Designing a minibinder for a DUF86 domain-containing protein

The starting design is a helical minibinder of 93 residues, set against a DUF86 domain-containing protein.

Target: MYLDDILEAITKIQGYTEGMNMQSFSASSLVIDAVIRNIEVIGEAAKNLPEEIKEHHPEVPWSQIIGTRNKVVHQYFGVDLDIIWHTLQEELPIFYGQVKQIRSKFTG

Starting design: SNEESELRKILWEILSIILNGELSLESVVDIIKELMKIVGDPEAQRKLEKMMSELKREYEENGGDYAVLIEFLRKVFKVVLEILRELREKEEQ

The two are predicted to dock like this:
């Protein structure tokens, strides 16, 4: 289920970055690569969600999240790690909660 | 709120532009214009118009240097975060 893929990818990102700050994140190319790969997973899974689900949850920025599925991001010239880091810290918990609420409608 | 939801769209759009290497004068100007449509406060509108003018001027003066685009994208990003924080604090009152 693509909702589970999103939840798992967010959990992985949060686990990889646990205990880090902006400085330690920017210094770890391995963690940066793992985080960006999981952002791609999120974008791809969101694209594959049924349109009905996305239409019922317009509070989620689906189009913009889907836009993060760029498979050529392995080159980081010009990438602003500040923006990536702050978005992960501020937005992923909110998005996780939104997806978790949507997911719960299908387990009952 | 609808304003909060629209602001969060801008945050994810900024992230998408960065990750896809789609940073350009046009994409940053478009982000600023989108933010101007969301904020209703005339003083905020004026500050964003000034920021857009400064972006265009500095970008041209520096020969289209990507560093200018990143600098202004960061400025817009911080404005969005500040507005979001203020909105959430008011909702908690």
């Amino acid at each position: 289920m693509y909702l589970d893929d999103i939840l798992e990818a967010i959990t992985k990102i949060q686990g990889y970055t646990e205990g880090m700050n902006m400085q330690s994140f920017s210094a770890s190319s391995l963690v940066i690569d793992a985080v960006i790969r999981n952002i791609e997973v999120i974008g791809e899974a969101a694209k594959n969600l049924p349109e009905e689900i996305k239409e019922h949850h317009p509070e989620v920025p689906w189009s913009q999240i889907i836009g993060t599925r760029n498979k050529v991001v392995h080159q980081y010239f010009g990438v602003d790690l500040d923006i990536i880091w702050h978005t992960l810290q501020e937005e992923l918990p909110i998005f996780y909660g939104q997806v978790k609420q949507i997911r719960s409608k299908f387990t009952g | 709120s609808n304003e909060e939801s629209e602001l969060r769209k801008i945050l994810w759009e900024i992230l998408s532009i960065i990750l896809n290497g789609e940073l350009s004068l046009e994409s940053v100007v478009d982000i600023i214009k989108e933010l101007m449509k969301i904020v209703g406060d005339p003083e905020a509108q004026r500050k964003l118009e000034k920021m857009m003018s400064e972006l265009k001027r500095e970008y041209e003066e520096n020969g289209g240097d990507y560093a200018v685009l990143i600098e202004f994208l960061r400025k817009v990003f911080k404005v969005v975060l500040e507005i979001l924080r203020e909105l959430r604090e008011k909702e908690e009152q």

The binder's first helix lays W12, L15 and L19 across a largely nonpolar target surface that includes I39, I65, T68 and I84, while its R8 pairs with target E91. Its fourth helix rests L73 and F77 on target I83 and pairs R74 with target D80. Every structure and outcome here is computed, and none is measured. Replacements always name binder residues.

What does L81R do to predicted affinity for the target? It raises it greatly. Leucine makes no steady contact from this spot on the fourth helix. Arginine, long and positively charged, forms a salt bridge with target E90 and a hydrogen bond to target H86, which probably explains the gain. The replacement is kept.

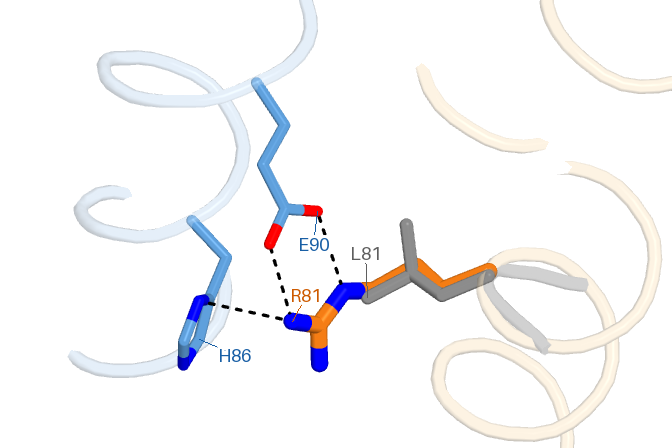
L81R beside target H86 and E90, with the old side chain gray, the new one orange and target residues blue. Here and below, any dashes link polar atoms that lie close in one sampled model; only those that persist from model to model count as bonds in the text.

Where does I18N/I70Q land relative to the best design so far? Above it in predicted binding. N18 keeps isoleucine's contacts with target D80 and I83 and adds a hydrogen bond to D80's backbone. Q70 bonds to the backbone of target G78, where isoleucine only grazed D80. Amides seem to suit this loop's exposed backbone, though neither can be credited alone. Both are carried forward.

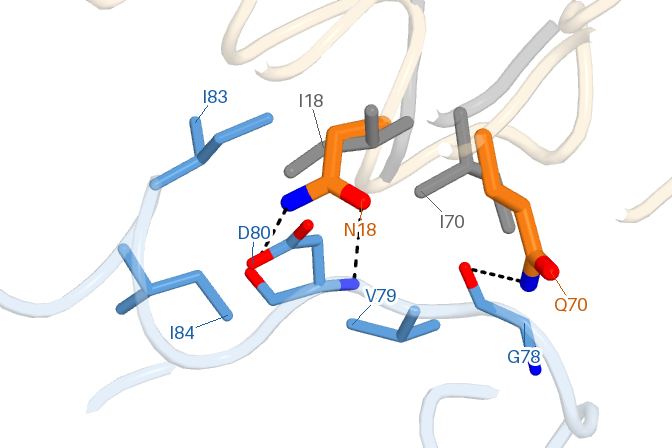
I18N/I70Q near target G78, V79, D80 and I83.

Should I expect L19I/M52R to leave binding intact, or change it? Leave it intact, the prediction says. Binder residue 19 trades target I36 and I39 for T68 while holding I84, and residue 52 has no steady contact as either methionine or arginine. Neither replacement is kept.

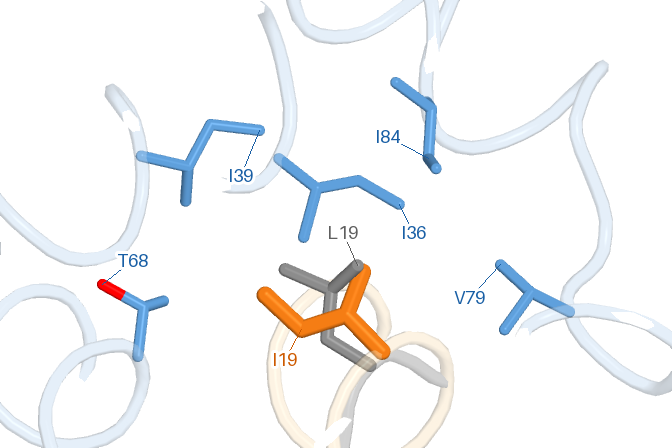
L19I among target I36, I39, T68 and I84.

Is L19I alone an upgrade? No, it is a predicted sideways move, and is set aside. The same contacts shift, suggesting that this nonpolar target patch accepts either shape of side chain.

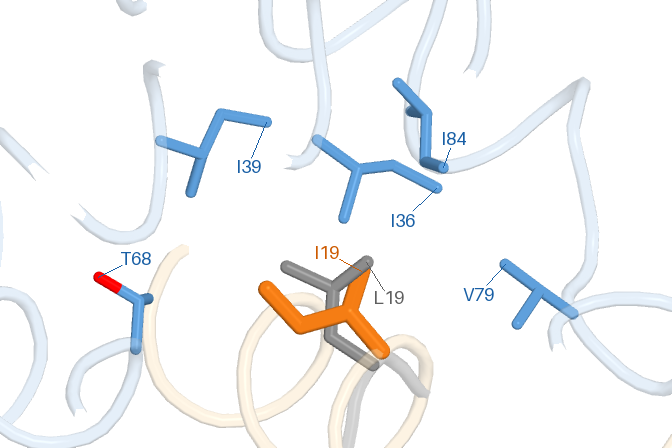
L19I near target I36, I39, T68 and I84.

What does K9R do to affinity? Predicted affinity stays about the same. Both long, positive side chains lie against target P61 and Q64, so arginine appears to add little. Lysine stays.

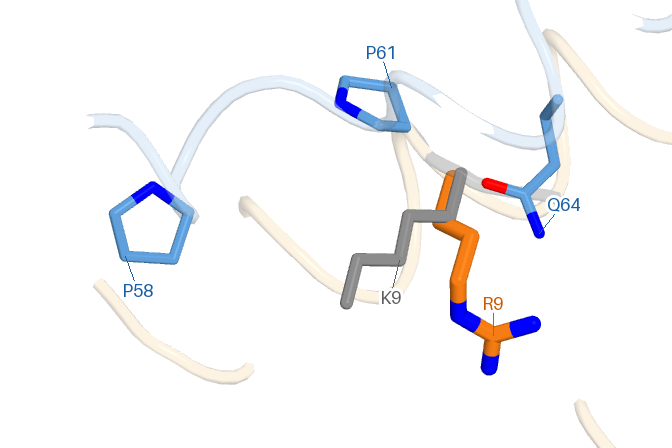
K9R beside target P58, P61 and Q64.

Where does I14W/F77V land? Far below the best design so far in predicted binding. W14 only brushes target I83, which isoleucine sat against, and V77 keeps I83 but loses target H86. Binder R81 also loses its salt bridge with target E90. Tryptophan may be too bulky here, but the pair cannot be separated, and both are dropped.

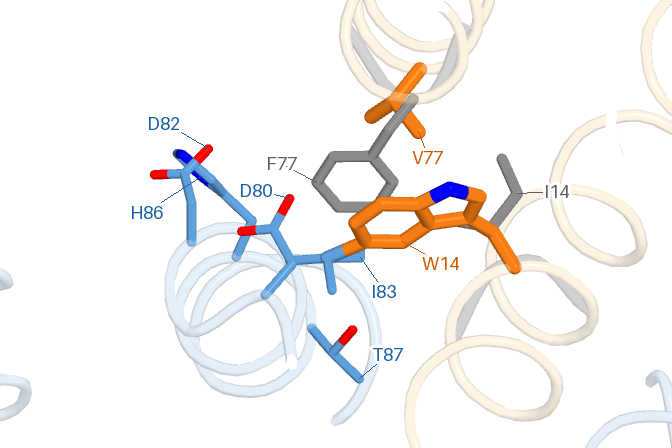
I14W/F77V around target I83 and H86.

Should I expect E13R/K78Y to change binding? No, it is predicted to stay intact. Binder residue 13 skims target Q64 with either charge. Y78 gains a hydrogen bond to target D82, where lysine had no steady partner, but the pair brings no clear benefit and is not kept.

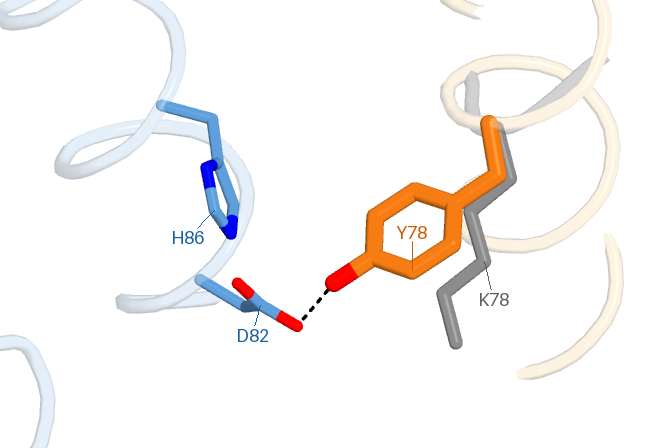
K78Y near target D82 and H86.

Is L11I an upgrade? No, it is computed to be a sideways move. Isoleucine rests against target E91 just as leucine does, with similar size and chemistry. Leucine remains.

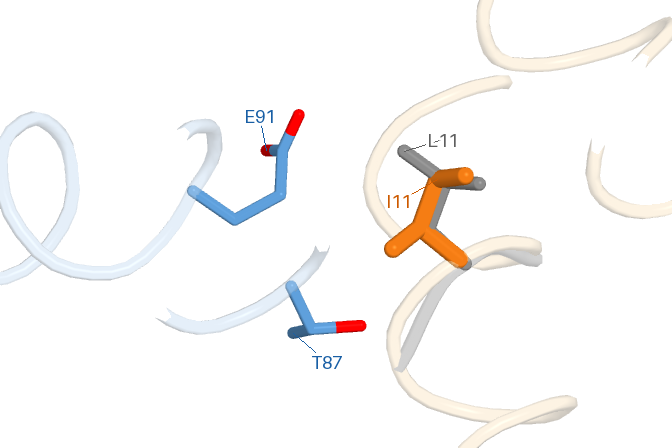
L11I beside target T87 and E91.

What does F77S/K78R do to affinity? It leaves predicted affinity about level. Serine gives up the ring's contact with target H86 and most of that with I83, while R78 grazes target D82. Binder R81 swaps its bonds to target H86 and E90 for a salt bridge with D82, which may compensate. The ring thus looks dispensable, casting suspicion on I14W in the earlier loss. Neither replacement is adopted.

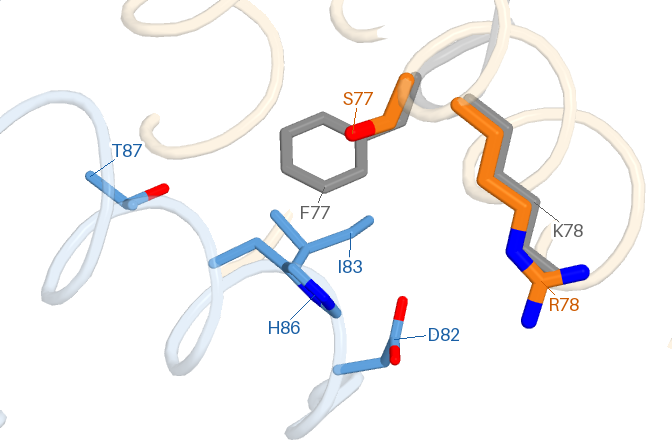
F77S/K78R near target D82, I83 and H86.

Where does L15F/L19I/G21N/K78H land? Above the best design so far in predicted binding. F15 keeps leucine's contacts with target T68, I84 and T87 and also reaches I39, while I19 touches target I36, I39 and T68. N21 brushes the target loop around V73 to V79, and H78 hydrogen-bonds to target D82. Fuller packing by the ring is a plausible cause, especially as L19I alone was neutral, but no variant isolates it. All four are carried forward.

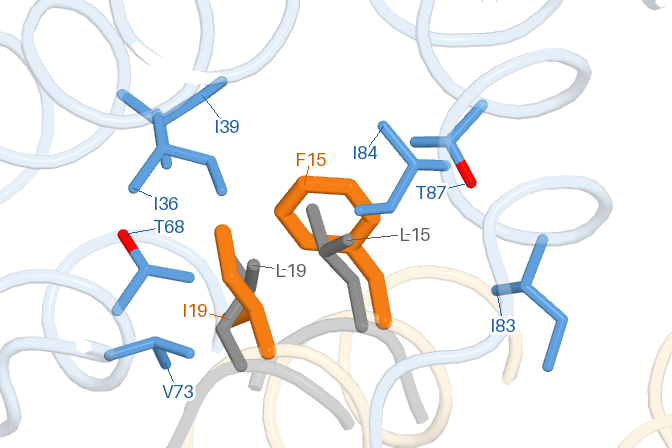
L15F and L19I among target I36, I39, T68, I84 and T87.

Should I expect S16A/N18T/E71K/L73N to leave binding intact? Yes, by prediction. A16 is as peripheral as serine, and binder residue 71 stays out of steady contact. T18 keeps touching target D80 and I83 but loses the backbone hydrogen bond, and N73 draws back from I83. The contacts do not explain why these losses cost so little. None of the four is kept.

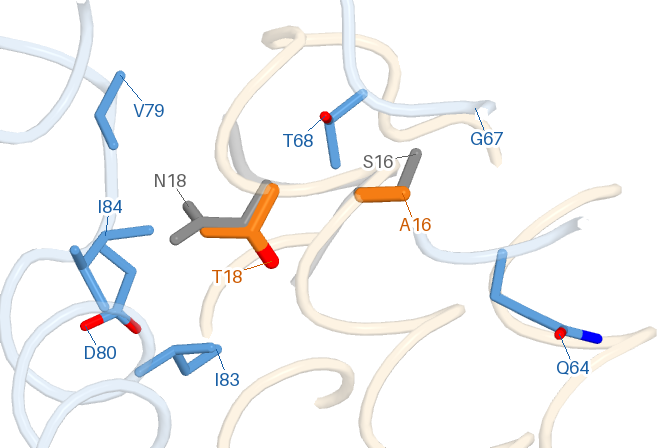
S16A and N18T near target Q64, G67, D80 and I83.

Is S16M an upgrade? No, it is a sideways move in the prediction. Methionine reaches target I65, where serine only skimmed Q64, G67 and T68. However, binder F15 and I19 both lose target T68, perhaps offsetting the gain. Serine stays.

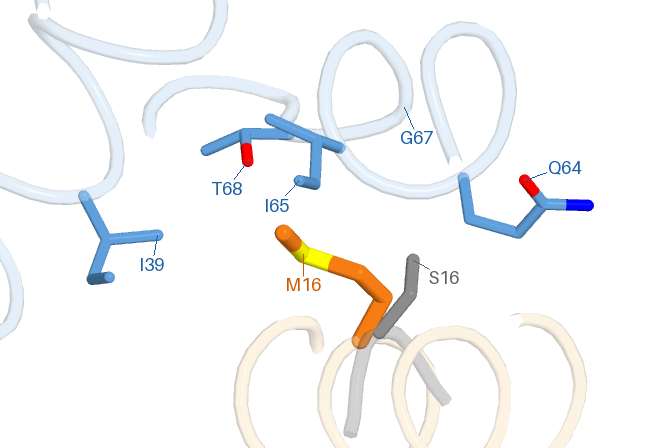
S16M beside target Q64, I65, G67 and T68.

What does L11Y/I14L/I19W/H78K do to affinity? It reduces predicted affinity. Y11 adds hydrogen bonds to target E90 and the H86 backbone, and W19 extends to target K71 and I84 and bonds to the T68 backbone. Yet L14 loses target I83, K78 loses target D82, and binder Q70 loses its bond to target G78. The bulkier side chains may shift how the binder sits, though no single replacement can be blamed. All are discarded.

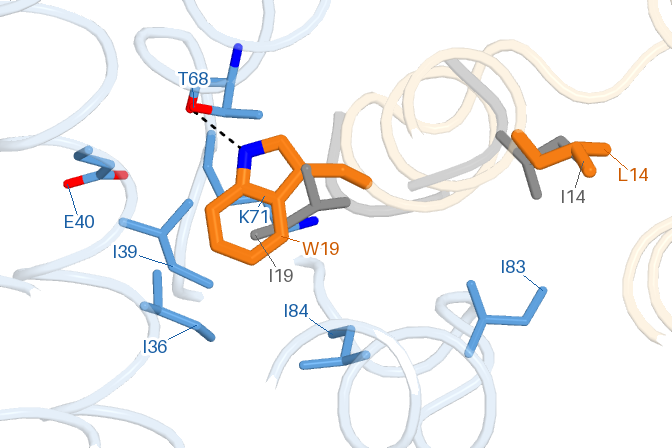
I14L and I19W near target I39, T68, K71, I83 and I84.

Where does S16A alone land? On par with the best design so far in predicted binding. Both small side chains lightly touch target Q64, G67 and T68, so the hydroxyl seems to contribute little. Serine is retained.

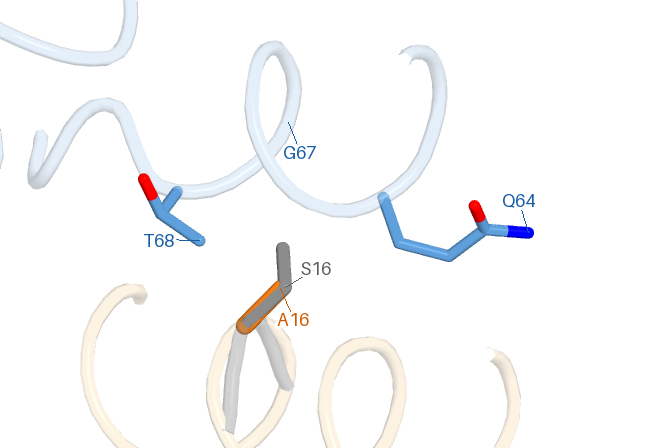
S16A beside target Q64, G67 and T68.

Should I expect K9R/L11E/I19L/L84A to change binding? Yes, it is predicted to change for the worse. E11 puts a negative charge close to target E90 and E91. R9 lacks lysine's hydrogen bond to the target P58 backbone, L19 trades target I39 for I84, and A84 loses a faint contact with E91. Since the swaps at binder positions 9 and 19 were neutral on an earlier design, charge repulsion is the leading suspect, though unproven. The set is dropped.

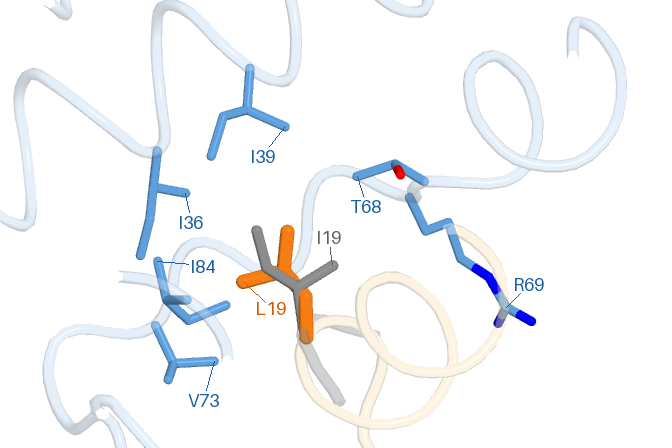
I19L among target I36, I39, T68 and I84.

Is W12H/L73F an upgrade? No, it is a predicted downgrade. Histidine hydrogen-bonds to target E91 but gives up tryptophan's contacts with I65, T87 and L92, while residue 73 meets target I83 either way. The smaller, more polar ring probably underfills this site, although it is not tested alone. Neither is kept.

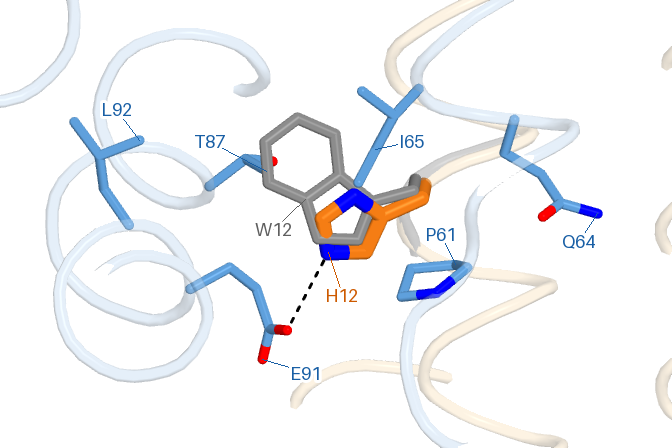
W12H among target P61, Q64, I65, T87, E91 and L92.

The best design overall comes from the tenth trial. It carries L15F/I18N/L19I/G21N/I70Q/K78H/L81R and is predicted to bind far better than the start, with a confidently modelled interface.

Final design: SNEESELRKILWEIFSININNELSLESVVDIIKELMKIVGDPEAQRKLEKMMSELKREYEENGGDYAVLQEFLRKVFHVVREILRELREKEEQ

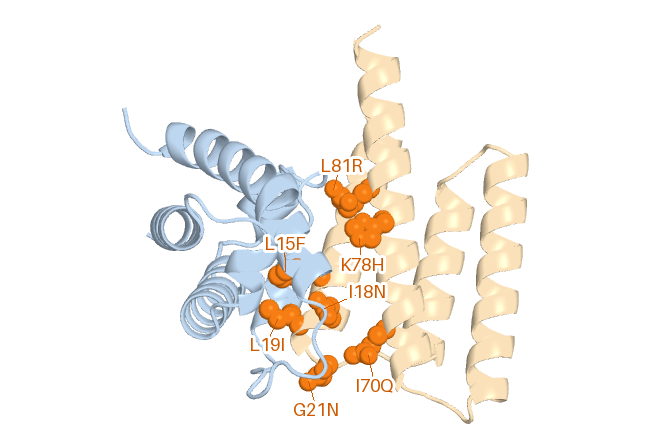
The final complex, with the target pale blue, the binder pale orange and side chains that differ from the start as orange spheres.

What does this target want from a binder? The predictions favor a nonpolar center on the first helix: tryptophan at 12 against target I65 and L92, phenylalanine at 15 and isoleucine or leucine at 19 near target I39 and T68, and isoleucine at 14 against target I83. Around it they favor polar partners. Arginine at binder position 81, near target E90, has the clearest support, while R8 and R74 pair with target E91 and D80 in both the starting and final designs. The amides at 18 and 70 help as a pair along the target's G78 to D80 loop, though threonine is tolerated at 18, and H78 meets target D82. Binder positions 16, 73 and 77 appear forgiving.

The predictions lean against an acid at binder position 11, a smaller polar ring at 12, tryptophan at 19, and tryptophan or leucine at 14, although each of these was tried only alongside other replacements.